Q: M74 on the target is a methionine in a helix, with hydrophobic L73 and L75 beside it and aromatic Y70 one turn away. Charged residues lie around this greasy patch: D16 in a loop on one side, K90 and K98 in helices on the other. What are the two proteins?

A: The target is a MarR family transcriptional regulator from a Woesearchaeota archaeon, possibly just one domain of it. MarR proteins are typically DNA-binding regulators of transcription. The binder is a 92-residue minibinder that meets the target mainly through its helices 2 and 3. Every structure and every outcome discussed here comes from computation; no assay has measured any of it.

Q: Here are the starting sequences.
Target: MNTSFVLKIIKLYSTDISLAFTILEISKKSRLSYNAAHRTVQALVKQGILSIKKIGPVSQVSLVKNPTSYSYLMLANADNARDNDSLVKKIEGIWERKEDKH
Starting binder: GIDIDIENLSDKEFEKLAKAVRKYDPDDADAMRFFRKMMKALKKESKGADPSEKRILRKLAKSAQFLIKTIIKDVIRKAEEEEEEEEEEEEQ

Predicted complex (target, then binder):
Amino acid sequence: MNTSFVLKIIKLYSTDISLAFTILEISKKSRLSYNAAHRTVQALVKQGILSIKKIGPVSQVSLVKNPTSYSYLMLANADNARDNDSLVKKIEGIWERKEDKH
Amino acid sequence: GIDIDIENLSDKEFEKLAKAVRKYDPDDADAMRFFRKMMKALKKESKGADPSEKRILRKLAKSAQFLIKTIIKDVIRKAEEEEEEEEEEEEQ
Repeated sequence: MNTSFVLKIIKLYSTDISLAFTILEISKKSRLSYNAAHRTVQALVKQGILSIKKIGPVSQVSLVKNPTSYSYLMLANADNARDNDSLVKKIEGIWERKEDKH
Repeated sequence: GIDIDIENLSDKEFEKLAKAVRKYDPDDADAMRFFRKMMKALKKESKGADPSEKRILRKLAKSAQFLIKTIIKDVIRKAEEEEEEEEEEEEQ
């Protein structure tokens, strides 16, 4: 999964985490080809970061509201393109320690 | 605009803000609570980190702080837009 493409797509949700986009809108707004956007969205759905909901013939892509998705938002907003999957796991580990302690 | 010192807010002051945000968007309130907890945890983690990790963790903490400010700014803008729409309707 291309980390730069991931951050470009996730950054679209930084102004309002409840936004929904079609894959075509994601392609245009993130300046990725349709096929690159489609593959990246599907990978993110498989990881539980994005979700797809069909409304008739149209698929709407939304951000799943969980610590993993919030971690990707932080990385996208920090404009950090290096090895983001490893950094997300580190952030999740920190979050899990805080949750255990309350 | 709002110039809130998020880093120095007490937990009570922050929760008052989060409750106000919740009135407009509960998901935004949940997100800003996550970002606040992560901002504090990342700063604490960075104190014990190697210089390269410290820079990254501090940058992530600043990102979390920025996201909190963005949420608050957006909610205030939406509230102001609602008041302007009501005034325009009454002026007819």
The starting binder is the first parent. Its F35, in helix 2, packs against the target's Y70 and M74. Could you give me your verdict on F35R: a help, a hindrance, or neither for binding the target?

A: A hindrance, and a large one by prediction. In the parent, F35 lays an aromatic ring on two hydrophobic target residues. With R35 the model can no longer place the binder with confidence, so there are no new contacts to read. A likely reason is that a charged side chain is a poor substitute for an aromatic one against Y70 and M74. The parent stays as it is.

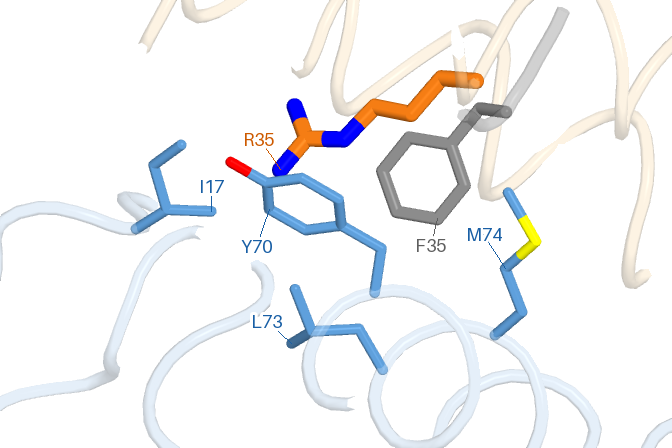
The F35R replacement near target residues I17, Y70, L73 and M74, with the old side chain in gray, the new one in orange and the target's residues in blue. Here and below, any dashes link polar atoms that lie close in one sampled model; some don't hold up in repeat predictions, and the text doesn't count them.

Q: D28, also in helix 2, sits close to the target's D16, so two negative charges face each other. Could D28Y cost the binder some of its grip on the target?

A: No, the grip is predicted to tighten. Y28 hydrogen-bonds to the target's D16 and S18 and packs against I17 and S18. The replacement removes a probable repulsion and brings a side chain that can both pack and hydrogen-bond, which probably explains the gain. D28Y is carried forward into the new parent.

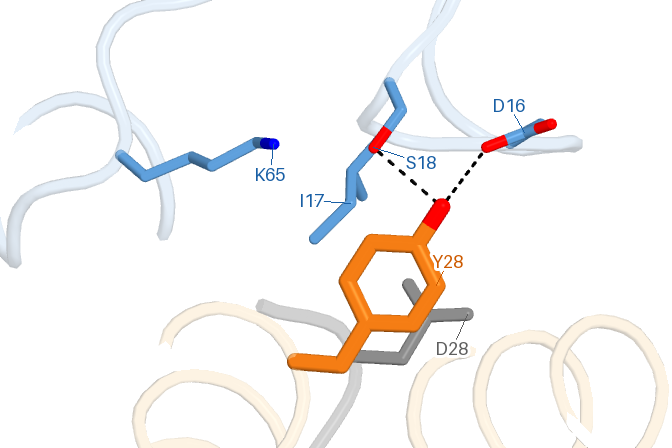
The D28Y replacement near target residues D16, I17, S18 and K65.

Q: In helix 3, the binder's T70 packs against the target's T15. Would T70N tighten or loosen the grip on the target?

A: Tighten it, the model predicts. N70 keeps the packing on T15, and its side chain adds a hydrogen bond to the backbone of the target's S14. Elsewhere, the binder's D27 now forms a salt bridge with the target's K65. Asparagine's polar amide seems well suited to this exposed loop edge. T70N joins D28Y in the parent.

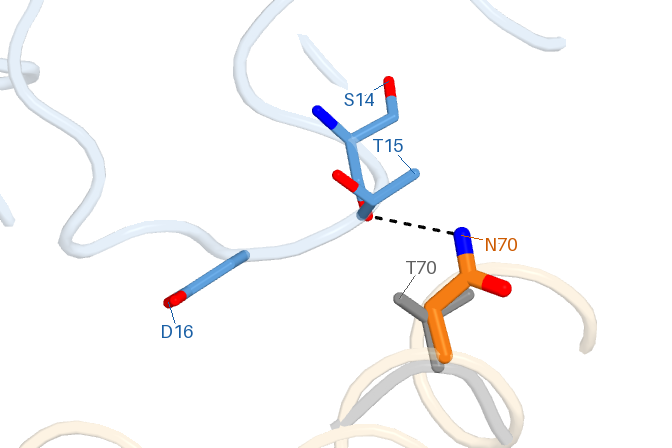
The T70N replacement near target residues S14, T15 and D16.

Q: Now a pair in helix 2: A31S together with F34H. A31 packs against the target's Y70, while F34 covers P67, Y70 and W95. Is binding to the target diminished in this variant?

A: Yes, greatly diminished, according to the prediction. The model finds no placement it trusts, so the contacts of S31 and H34 can't be read. Both replacements put more polar side chains on a hydrophobic surface, which may be the trouble, but the pair doesn't show which one matters more. The parent is unchanged.

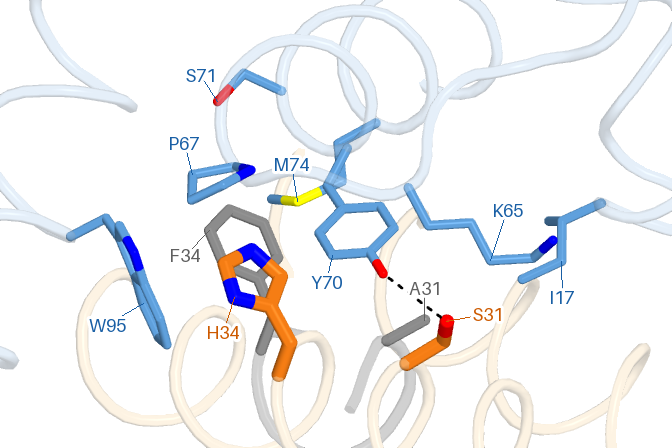
The A31S and F34H replacements near target residues I17, K65, P67, Y70, S71, M74 and W95.

Q: Another pair, this time in helix 3: S63D with F66Q. S63 hydrogen-bonds to the backbone of the target's M74 and packs against M74, N77 and A78; F66 packs against N77. What is your verdict: a help, a hindrance, or neither?

A: A hindrance, again predicted to be large. The model loses its confident placement of the binder. S63D swaps a small neutral side chain for a charged one, and F66Q gives up an aromatic ring; either could do harm, and the variant can't separate them. Neither is kept.

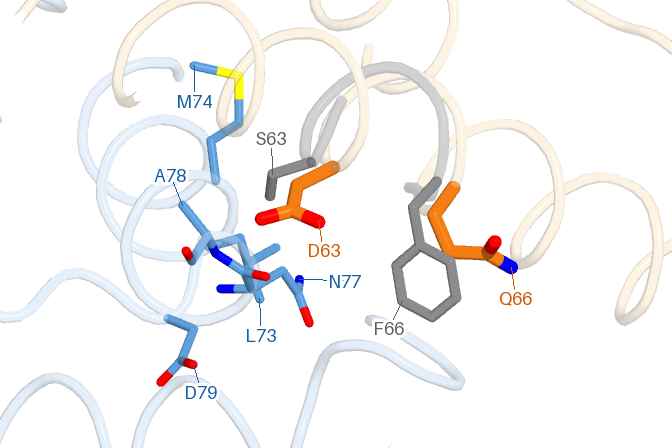
The S63D and F66Q replacements near target residues L73, M74, N77, A78 and D79.

Q: M38, in helix 2, reaches the target's M74, I91, I94 and W95. Could M38G cost the binder some of its grip?

A: No, the grip is predicted to stay about as before. G38 has almost no side chain and keeps only a faint contact with W95. Losing so much packing for so little change suggests that M38's hydrophobic contacts contribute little here. The parent keeps M38.

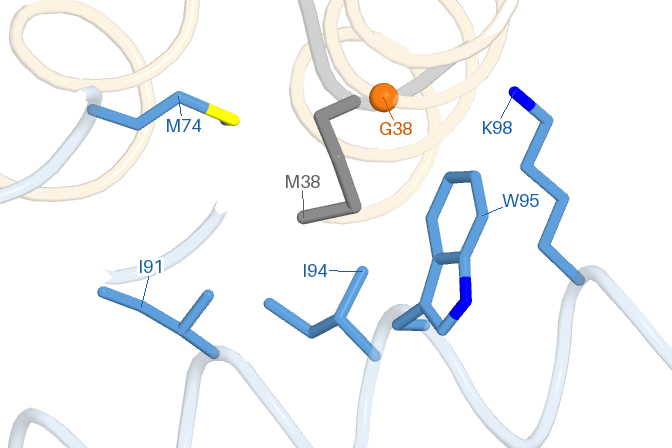
The M38G replacement near target residues M74, I91, I94, W95 and K98.

Q: Back to position 28, where the parent's tyrosine hydrogen-bonds to the target's D16 and S18. Would Y28W tighten or loosen the grip?

A: Loosen it, by prediction. W28 still packs against D16 and I17, but both hydrogen bonds are gone, as is the packing on S18. Tryptophan is aromatic like tyrosine but lacks its hydroxyl, so the lost polar contacts are the likely cost. Y28 stays.

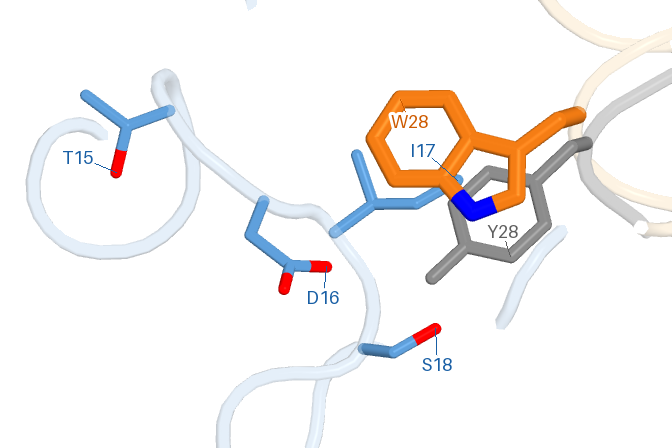
The Y28W replacement near target residues T15, D16, I17 and S18.

Q: A64 is a small residue in helix 3 that packs against the target's M74. Is binding diminished in the A64L variant?

A: Yes, diminished by a wide margin in the model, which no longer settles on a confident placement. Leucine is hydrophobic too, so size is the likelier problem: there may be no room for a bulkier side chain against M74. A64 stays.

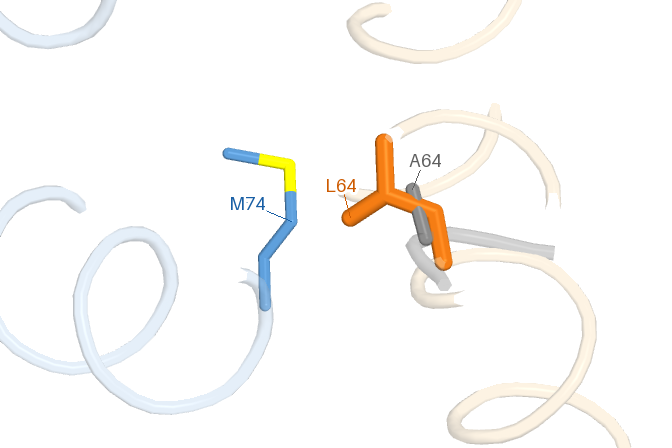
The A64L replacement near target residue M74.

Q: A31 packs against the target's Y70. What is your verdict on A31D, made alone: a help, a hindrance, or neither?

A: A hindrance, and a large one in the prediction. With D31 the placement is no longer confident. A negative charge probably fits badly where a small nonpolar side chain rests on an aromatic residue. The parent keeps A31.

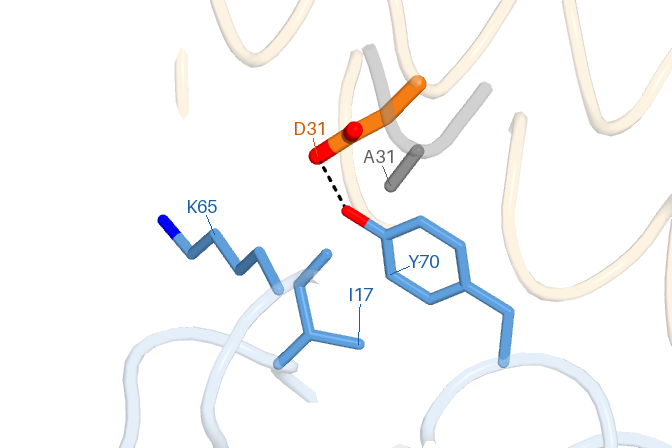
The A31D replacement near target residues I17, K65 and Y70.

Q: What about a hydrophobic side chain at the same place? Could A31L cost the binder some of its grip?

A: Yes, the grip is predicted to loosen greatly. Here the contacts can be read: L31 packs against Y70 and also I17, yet Y28 loses its hydrogen bond to S18. The extra bulk may disturb its neighbor, so more contact at one position doesn't mean a better interface. A31 remains.

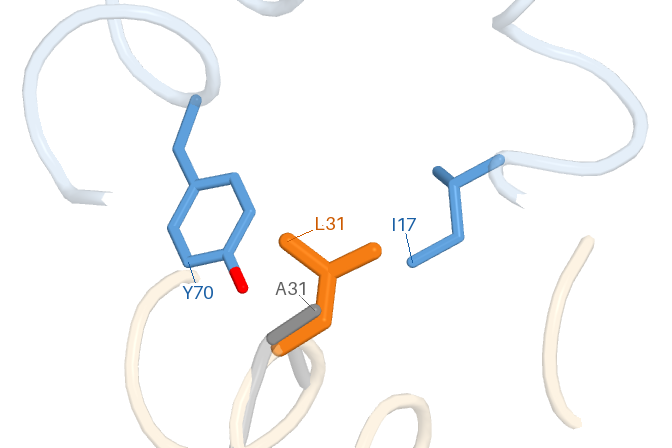
The A31L replacement near target residues I17 and Y70.

Q: K37 packs against the target's W95, next to M38 with its wider hydrophobic contacts. Would K37M and M38W together tighten or loosen the grip?

A: Neither, likely; the prediction is about level with the parent. W38 touches the same four target residues as M38 did, while M37 only grazes W95 and K98. Elsewhere, the binder's K59 gains packing on D79 and S63 loses its packing on A78. A larger aromatic at 38 brings no new partners, which fits the flat result. The pair isn't adopted.

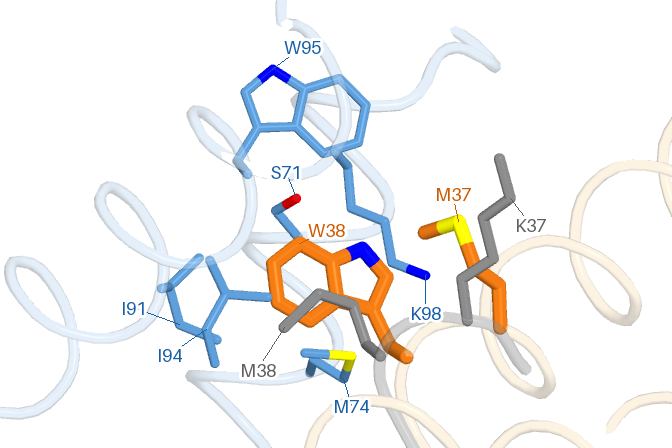
The K37M and M38W replacements near target residues S71, M74, I91, I94, W95 and K98.

Q: Now a charged side chain at that position. Is binding diminished in the M38E variant?

A: No; it is predicted to be enhanced. The contacts listed don't explain why: E38 packs only on M74, K37 loses W95, and L60 loses M74. One possibility is that a negative charge suits a neighborhood containing the target's K98, whereas glycine and tryptophan brought no such charge. M38E enters the parent.

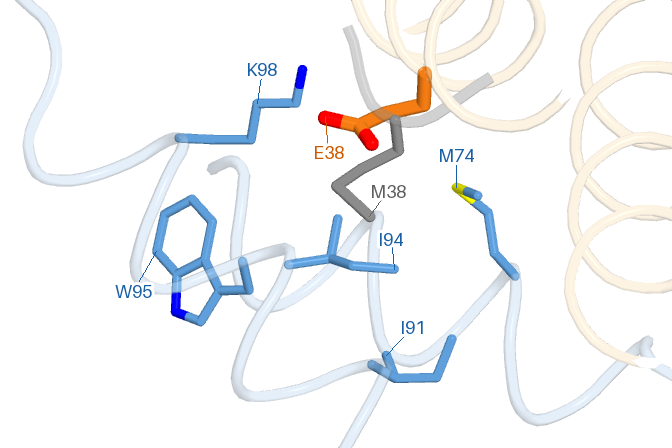
The M38E replacement near target residues M74, I91, I94, W95 and K98.

Q: I56, in helix 3, packs against the target's L87. What is your verdict on I56A: a help, a hindrance, or neither?

A: Neither, really, by prediction. A56 still packs against L87 despite its smaller side chain, so the isoleucine's extra bulk seems to matter little. The parent keeps I56.

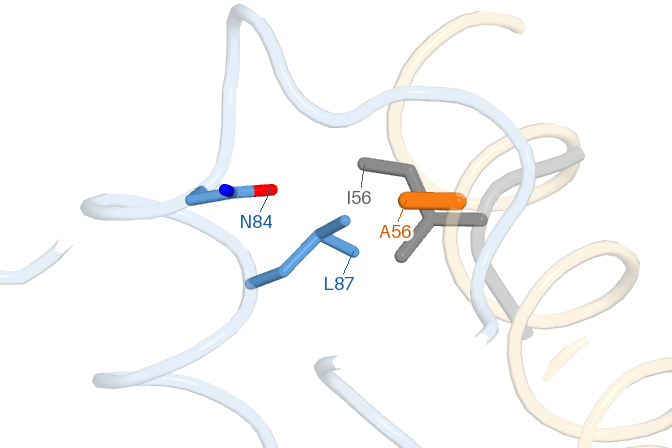
The I56A replacement near target residues N84 and L87.

Q: E45, in helix 2, has no steady target contact in the current parent. Could E45D cost the binder some of its grip?

A: No, the grip is predicted to stay about as before. D45 has no steady contact either. The charge is the same and only the length differs, so a flat result is unsurprising. E45 is retained.

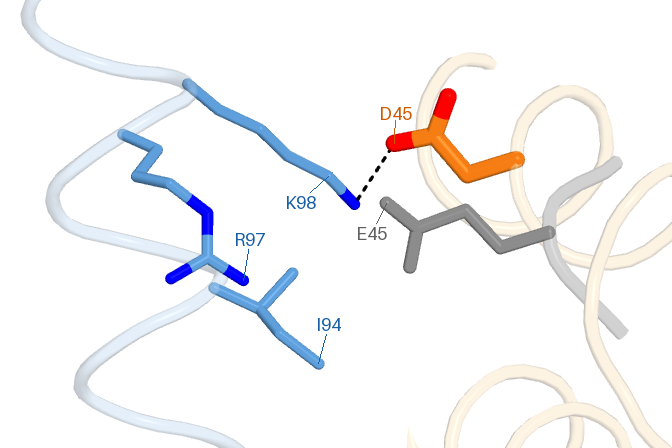
The E45D replacement near target residues I94, R97 and K98.

Q: Next, L42F in helix 2 with D74A in helix 3. L42 only grazes the target's M74, and D74 lies near D16, another negative charge. Would the two tighten or loosen the grip?

A: Tighten it, the model predicts. F42 packs properly on M74, A74 packs on D16, and F34 gains contact with M74 as the whole pose shifts. Added aromatic surface and the removal of a like charge may both help, but their shares can't be separated. Both are carried forward.

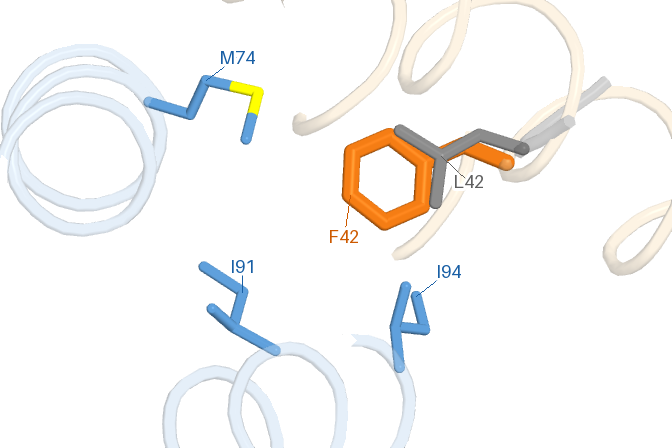
The L42F replacement near target residues M74, I91 and I94.

Q: G48, at helix 2, has no steady target contact. Is binding diminished in the G48T variant?

A: No, it is predicted to be essentially undiminished. T48 finds no steady contact either, and although the pose shifts, the contacts give no reason to prefer it. G48 stays.

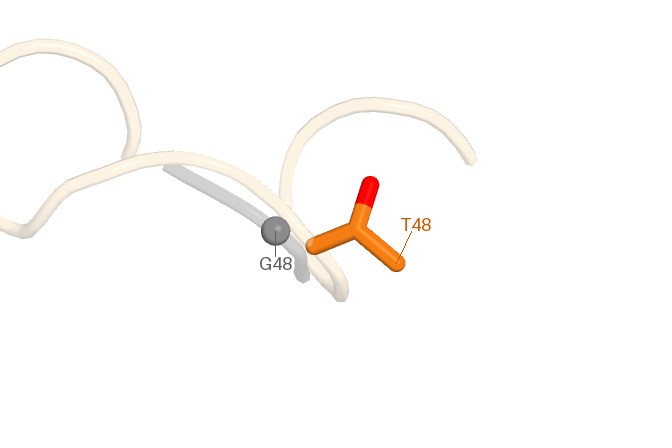
The G48T replacement, with no target residue close enough to be drawn.

Q: Which design comes out best overall?

A: The parent carrying D28Y, T70N, M38E, L42F and D74A, predicted to be far better than the start. In its modelled complex, E38 forms a salt bridge with the target's K98, and the binder's R77 and K78 both form salt bridges with D16.
Final binder: GIDIDIENLSDKEFEKLAKAVRKYDPDYADAMRFFRKEMKAFKKESKGADPSEKRILRKLAKSAQFLIKNIIKAVIRKAEEEEEEEEEEEEQ

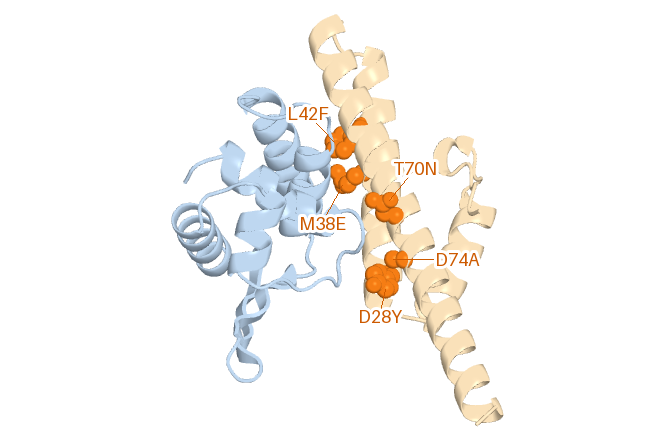
The whole final complex, with the target in pale blue, the binder in pale orange and the side chains that differ from the start as orange spheres.

Q: So what does this target want from a binder?

A: The predictions favor a hydrophobic core on Y70 and M74. An aromatic belongs at 35, where arginine fails; F34 and F42 also pack there, though they were only tested alongside other edits. Positions 31 and 64 call for small alanines: leucine fails at both, and aspartate fails at 31. Keeping S63 and F66 is prudent, since changing both together fails.

Around D16, the predictions favor tyrosine at 28 over aspartate or tryptophan, and asparagine at 70 beside S14. Avoid negative charge facing D16; positive residues such as R77 and K78 suit it better. Near K98, glutamate at 38 is favored over methionine and glycine, and bulk there isn't needed. Positions 45, 48 and 56 look tolerant of the single changes tried. Whether any of these designs really binds remains unknown.